Interviewer: What part of the target does the binder cover?

Designer: A patch where a helical stretch lies beside beta strands, mixing hydrophobic side chains with charged ones. The target is an antibiotic biosynthesis monooxygenase from Oceanidesulfovibrio. Every structure and outcome here is a computed prediction, with no affinity measurement behind it.

Interviewer: The target's sequence is: MVMSDDAVIVLAMLTFKNGLPREVRDFLPELVAKTRAEAGCIRYVPHLPSENDSKLYFHEEWENATALEKHAASEHLKKFRELAAPHLVDGKSDVTLWRAIA

The starting design, a 67-residue minibinder, is: EEEETKAERIERLREELIELIKKSGNPNIRGNFRAILAKMEDEDDDDVVEEVLEILIAIAIWVIAQQ

Each trial makes swaps in the current lead, the best binder so far. Does the E43M variant hold onto the target as well as the start?

Designer: About as well, by prediction, so the start remains the current lead. The swap trades a negative charge in a binder loop for a hydrophobic side chain. Neither version settles into a reliable position on the target, so there are no contacts to interpret.

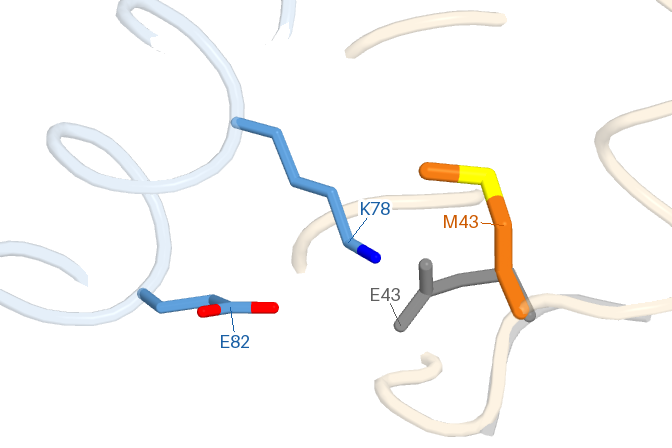
E43M is shown with target K78 and E82, with the old side chain in gray, the new one in orange and target residues in blue. In every panel, a dashed line is a polar contact in that particular model; the text follows the consensus of the predictions, so the two can differ.

Interviewer: Suppose I say A58K would impair recognition of the target. True?

Designer: Not true; predicted recognition improves, and this becomes the current lead. The binder now takes up a defined position. K58, in its third helix, hydrogen-bonds to the backbone of target V95 and rests against L97. Lysine has a long hydrocarbon stem and a hydrogen-bond donor at the tip, so it plausibly anchors the helix to this strand in a way alanine cannot.

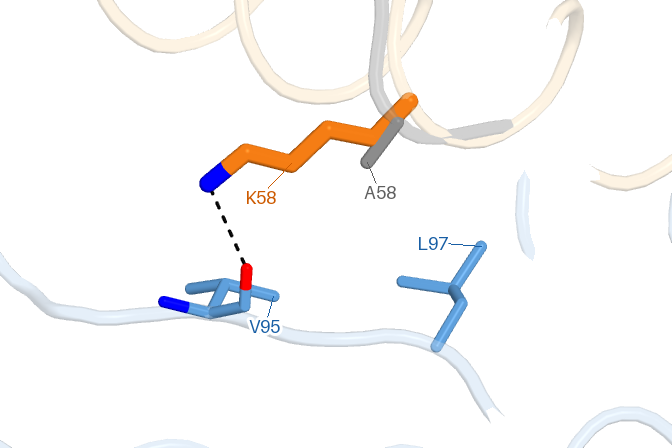
A58K is shown with target V95 and L97.

Interviewer: Say whether F33N, L56H and V63L together raise binding.

Designer: They don't; they lower predicted binding, and all are dropped. In the current lead, binder F33 and L56 lie against target E69, while V63 grazes A65. The variant has no dependable placement. Making both of those hydrophobic neighbours of E69 polar may remove useful packing, but no single swap can be blamed.

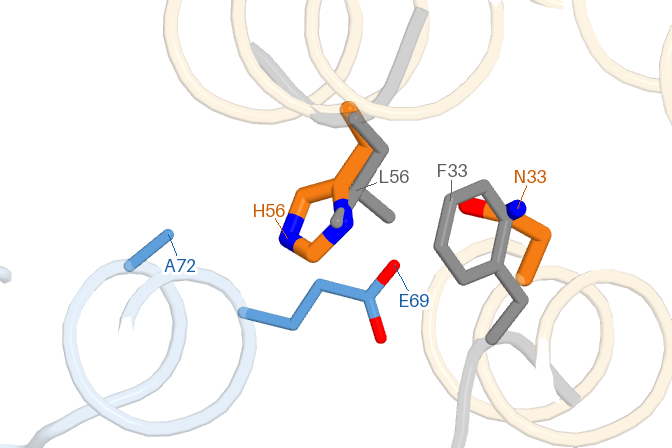
L56H and F33N are shown with target E69 and A72.

Interviewer: Is a variant with R9Y, N32K and L56K worth synthesizing if I want tighter binding?

Designer: No, it is predicted to bind far worse, and the current lead stays. Beforehand, binder N32 hydrogen-bonds to target E69 and touches K70, L56 also leans on E69, and R9 sits near the like-charged target K92. Afterwards the binder finds no convincing position. Lysines near a glutamate sound attractive, but K32 could also meet repulsion from K70, and K56 puts a charge where leucine packed. Those are guesses, since the swaps come together.

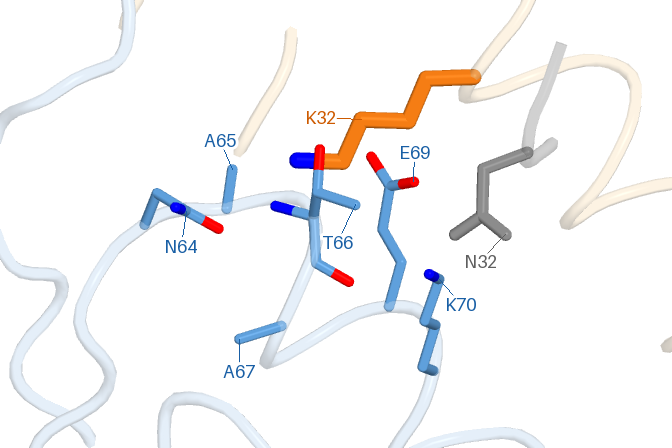
N32K is shown laid onto the earlier design's pose, with target residues including T66, E69 and K70.

Interviewer: With I29L and N32T, does the binder hold on as well as before?

Designer: Yes, about as well in the prediction, so neither is kept. In the binder's second helix, I29 only brushes target A65, T66 and E69, whereas L29 settles against E69. T32 loses asparagine's hydrogen bond to E69 but lies against T66, E69 and K70. Binder E43 also leaves the like-charged target E82. The small gains and losses may cancel.

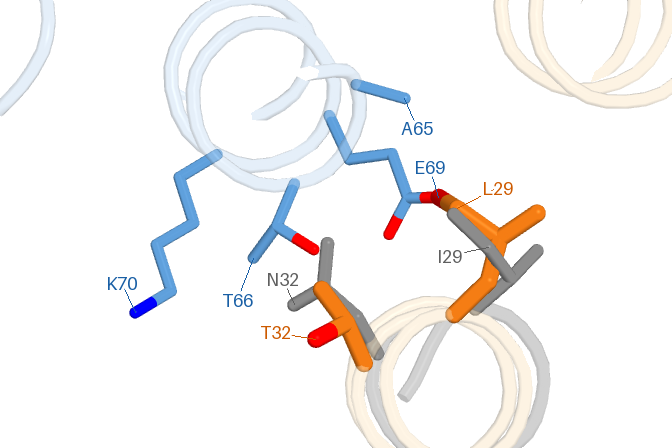
N32T and I29L are shown with target A65, T66, E69 and K70.

Interviewer: V48W would impair recognition. True or not?

Designer: Not true; predicted recognition improves greatly, giving a new current lead. V48, in the binder's third helix, hardly reaches target K78 and E82. Tryptophan spreads across A73, L77, K78 and R81. Lysine and arginine have long nonpolar stems, so with alanine and leucine they offer a surface that a broad ring can cover, which probably explains the gain. Elsewhere, binder I55 now meets target V95, and E43 is no longer close to E82.

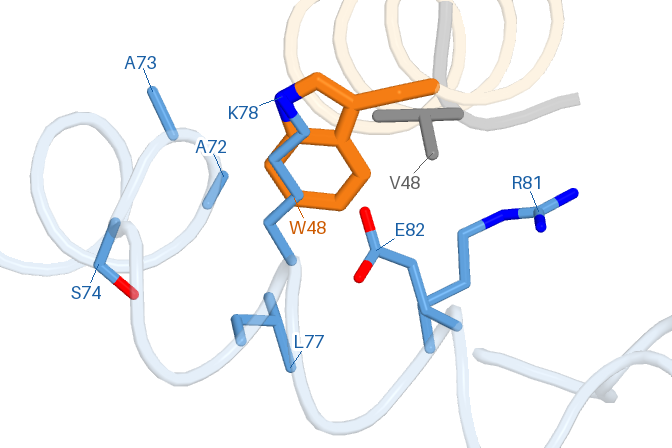
V48W is shown with target residues including A73, L77, K78 and R81.

Interviewer: Tell me whether L56F raises binding.

Designer: It doesn't; predicted binding is flat, and leucine stays. Both side chains rest on target E69, and the ring finds no new partner. The position seems to accept either hydrophobic residue without rewarding extra size.

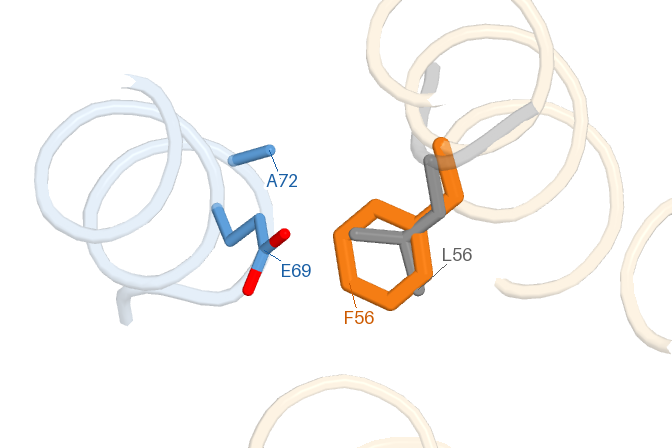
L56F is shown with target E69 and A72.

Interviewer: Would V63F be worth making for tighter binding?

Designer: No, it is expected to bind worse, and it is set aside. Valine and phenylalanine both only skim target A65, so the contacts don't explain the decline. The added bulk brings no visible benefit at this edge of the interface.

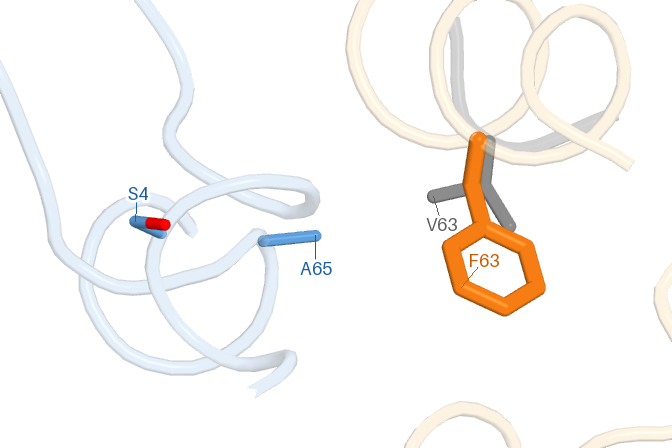
V63F is shown with target S4 and A65.

Interviewer: Does the W62L variant keep its grip on the target?

Designer: No, it is predicted to hold on less well, so the current lead keeps tryptophan. Binder W62 covers target A7, V8, L97 and W98 and hydrogen-bonds to the backbone of W98. Leucine retains only V8, and binder I59 loses touch with L97 too. Leucine is probably too small to span these neighbouring strands.

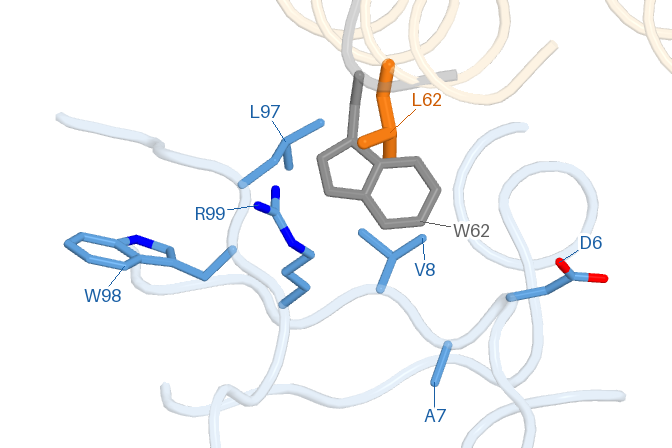
W62L is shown with target residues including A7, V8, L97 and W98.

Interviewer: Here is a claim: E51F with W62F would impair recognition. True?

Designer: Not true; recognition is predicted to improve, and both swaps enter the current lead. Binder E51 touches target R81 and forms a salt bridge with it. F51 gives up the bridge but lies against both R81 and L77, next to the area under W48. F62 lacks tryptophan's backbone hydrogen bond, yet reaches target V8, L97 and R99. Binder K58 gains packing against V95, while I59 loses L97.

Neither swap can take the credit alone. Still, comparing this with leucine suggests that a broad aromatic ring at 62 matters more than the hydrogen bond.

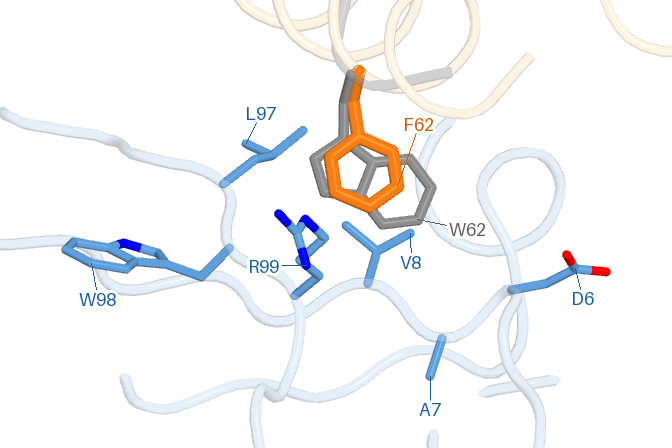
W62F is shown with target residues including V8, L97, W98 and R99.

Interviewer: Say whether combining I29L, F33T and I55M raises binding.

Designer: It does, by a large predicted margin, and the current lead takes all three. Binder L29 sits against target A65 and E69, which isoleucine only grazed. T33 replaces a ring lying on E69 with a hydroxyl that hydrogen-bonds to it. M55 keeps isoleucine's partners, target A72 and V95, with a more flexible side chain. Binder N32 gains packing against T66 and K70, and V52 against A73, although the salt bridge from binder K39 to target E75 disappears.

The binder may be seating more snugly along the target's helix. I29L made no clear difference earlier alongside N32T, but that doesn't establish which swap matters here.

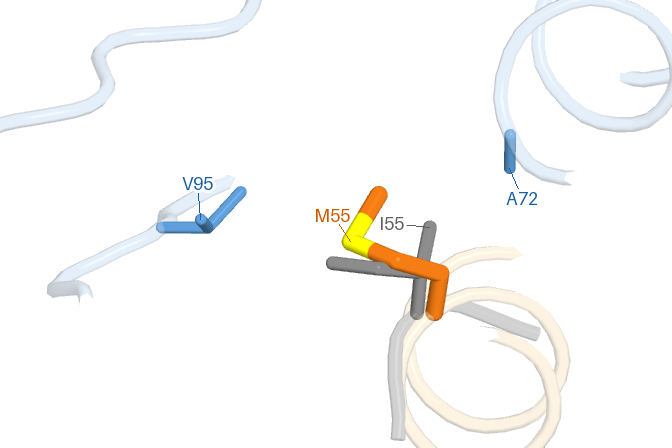
I55M is shown with target A72 and V95.

Interviewer: If tighter binding is the goal, is E15A worth synthesizing?

Designer: Probably not; predicted binding looks unchanged, and E15 stays. This position is in the binder's first helix, and neither glutamate nor alanine makes lasting contact with the target.

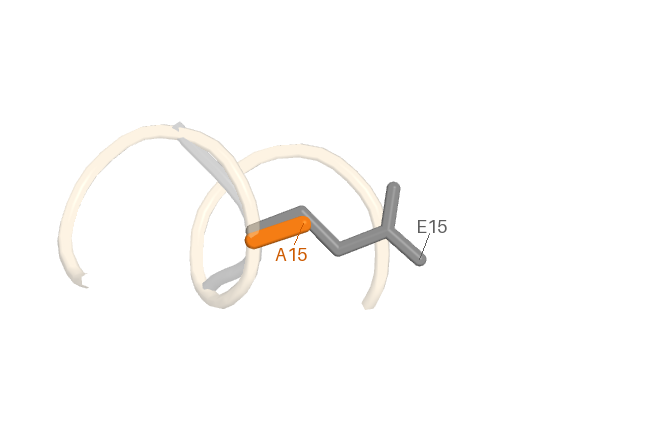
E15A is shown, with no target residue near enough to be drawn.

Interviewer: Does a variant with E1P, E2P and N32T hold on as well as the current lead?

Designer: Yes, about as well by prediction, and it isn't adopted. The binder's first two residues stay clear of the target as either glutamate or proline. T32 keeps asparagine's contacts with target T66 and K70, and rests against E69 instead of hydrogen-bonding to it.

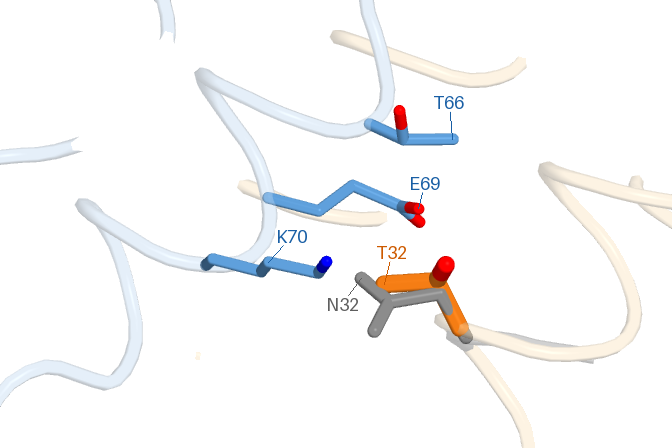
N32T is shown with target T66, E69 and K70.

Interviewer: N28K with N32T would impair recognition. Is that so?

Designer: No; predicted recognition stays steady, and the current lead is unchanged. Binder position 28 only brushes target T66 with either side chain, so the new charge has no evident partner. T32 again exchanges the hydrogen bond to E69 for packing.

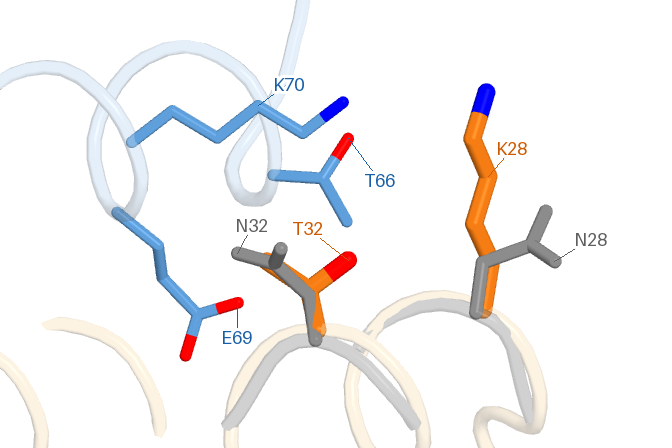
N32T and N28K are shown with target T66, E69 and K70.

Interviewer: Say whether I18E with N32T raises binding.

Designer: It doesn't; computed binding is flat, so both are left out. Position 18, in the binder's first helix, doesn't engage the target whether hydrophobic or charged. T32 lies against target T66, E69 and K70 as before, without asparagine's hydrogen bond.

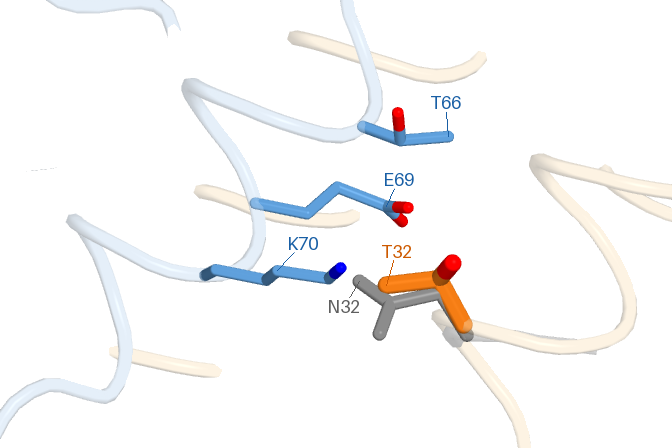
N32T is shown with target T66, E69 and K70.

Interviewer: Is I21V worth making for a tighter binder?

Designer: Probably not; expected binding is about the same, and isoleucine stays. The swap trims another first-helix residue that has no regular contact with the target. Binder N32 loses its packing against target T66, with no apparent cost.

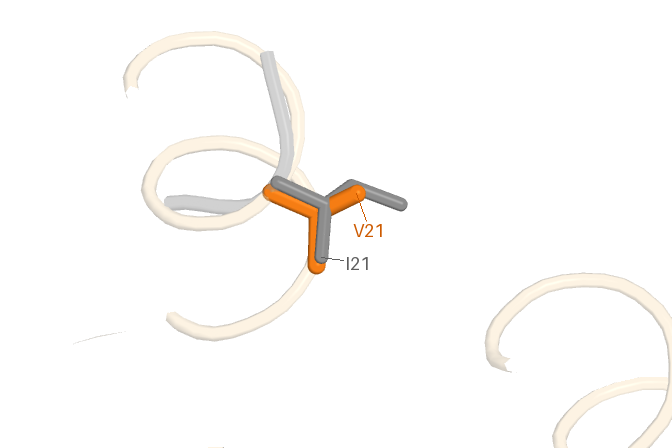
I21V is shown, with no target residue near enough to be drawn.

Interviewer: With N32T alone, does the binder hold on as well as before?

Designer: Yes, just about as well in the prediction, so the current lead keeps N32. On its own, the swap still trades the hydrogen bond to target E69 for packing, while retaining T66 and K70. That bond seems dispensable when a small polar side chain fills the same place.

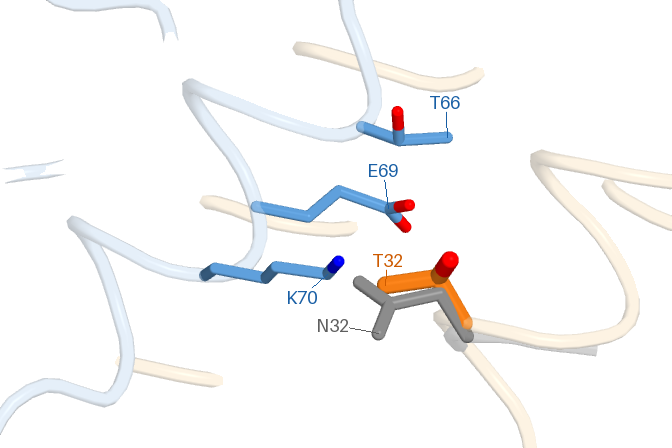
N32T is shown with target T66, E69 and K70.

Interviewer: Which design comes out best overall?

Designer: The one carrying I29L, F33T, V48W, E51F, I55M, A58K and W62F. It is predicted to bind far better than the start, with a confidently modelled interface.

Its sequence is: EEEETKAERIERLREELIELIKKSGNPNLRGNTRAILAKMEDEDDDDWVEFVLEMLIKIAIFVIAQQ

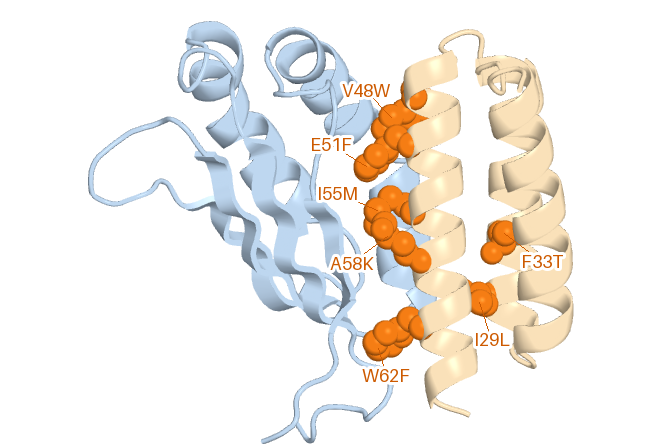
The whole final complex is shown with the target in pale blue, the binder in pale orange and the side chains that differ from the start as orange spheres.

Interviewer: So what does this target want from a binder?

Designer: The predictions favor a third helix that bridges the target's helical face and its strands. At one end they favor a large aromatic at binder 48 over target A73, L77, K78 and R81, with F51 beside it. Toward the other, they favor lysine at 58 reaching the backbone of V95, and an aromatic at 62 over V8, L97, W98 and R99. Those at 48 and 58 are the gains traceable to single swaps. In between, hydrophobic V52, M55, L56 and I59 cover the surface around target L68, E69, A72, A73, V95 and L97.

The binder's second helix gathers around target E69, with hydrophobic L29 and I36 and small polar residues at 32 and 33. In the loop, binder E43 forms a salt bridge with target K78, while D45 remains near the like-charged E82.

The predictions argue against leucine at 62 and phenylalanine at 63. More tentatively, because those swaps come in groups, they disfavor lysine at 32 and histidine or lysine at 56. Swaps at the binder's N-terminus and at first-helix positions that don't touch the target offer no predicted gain.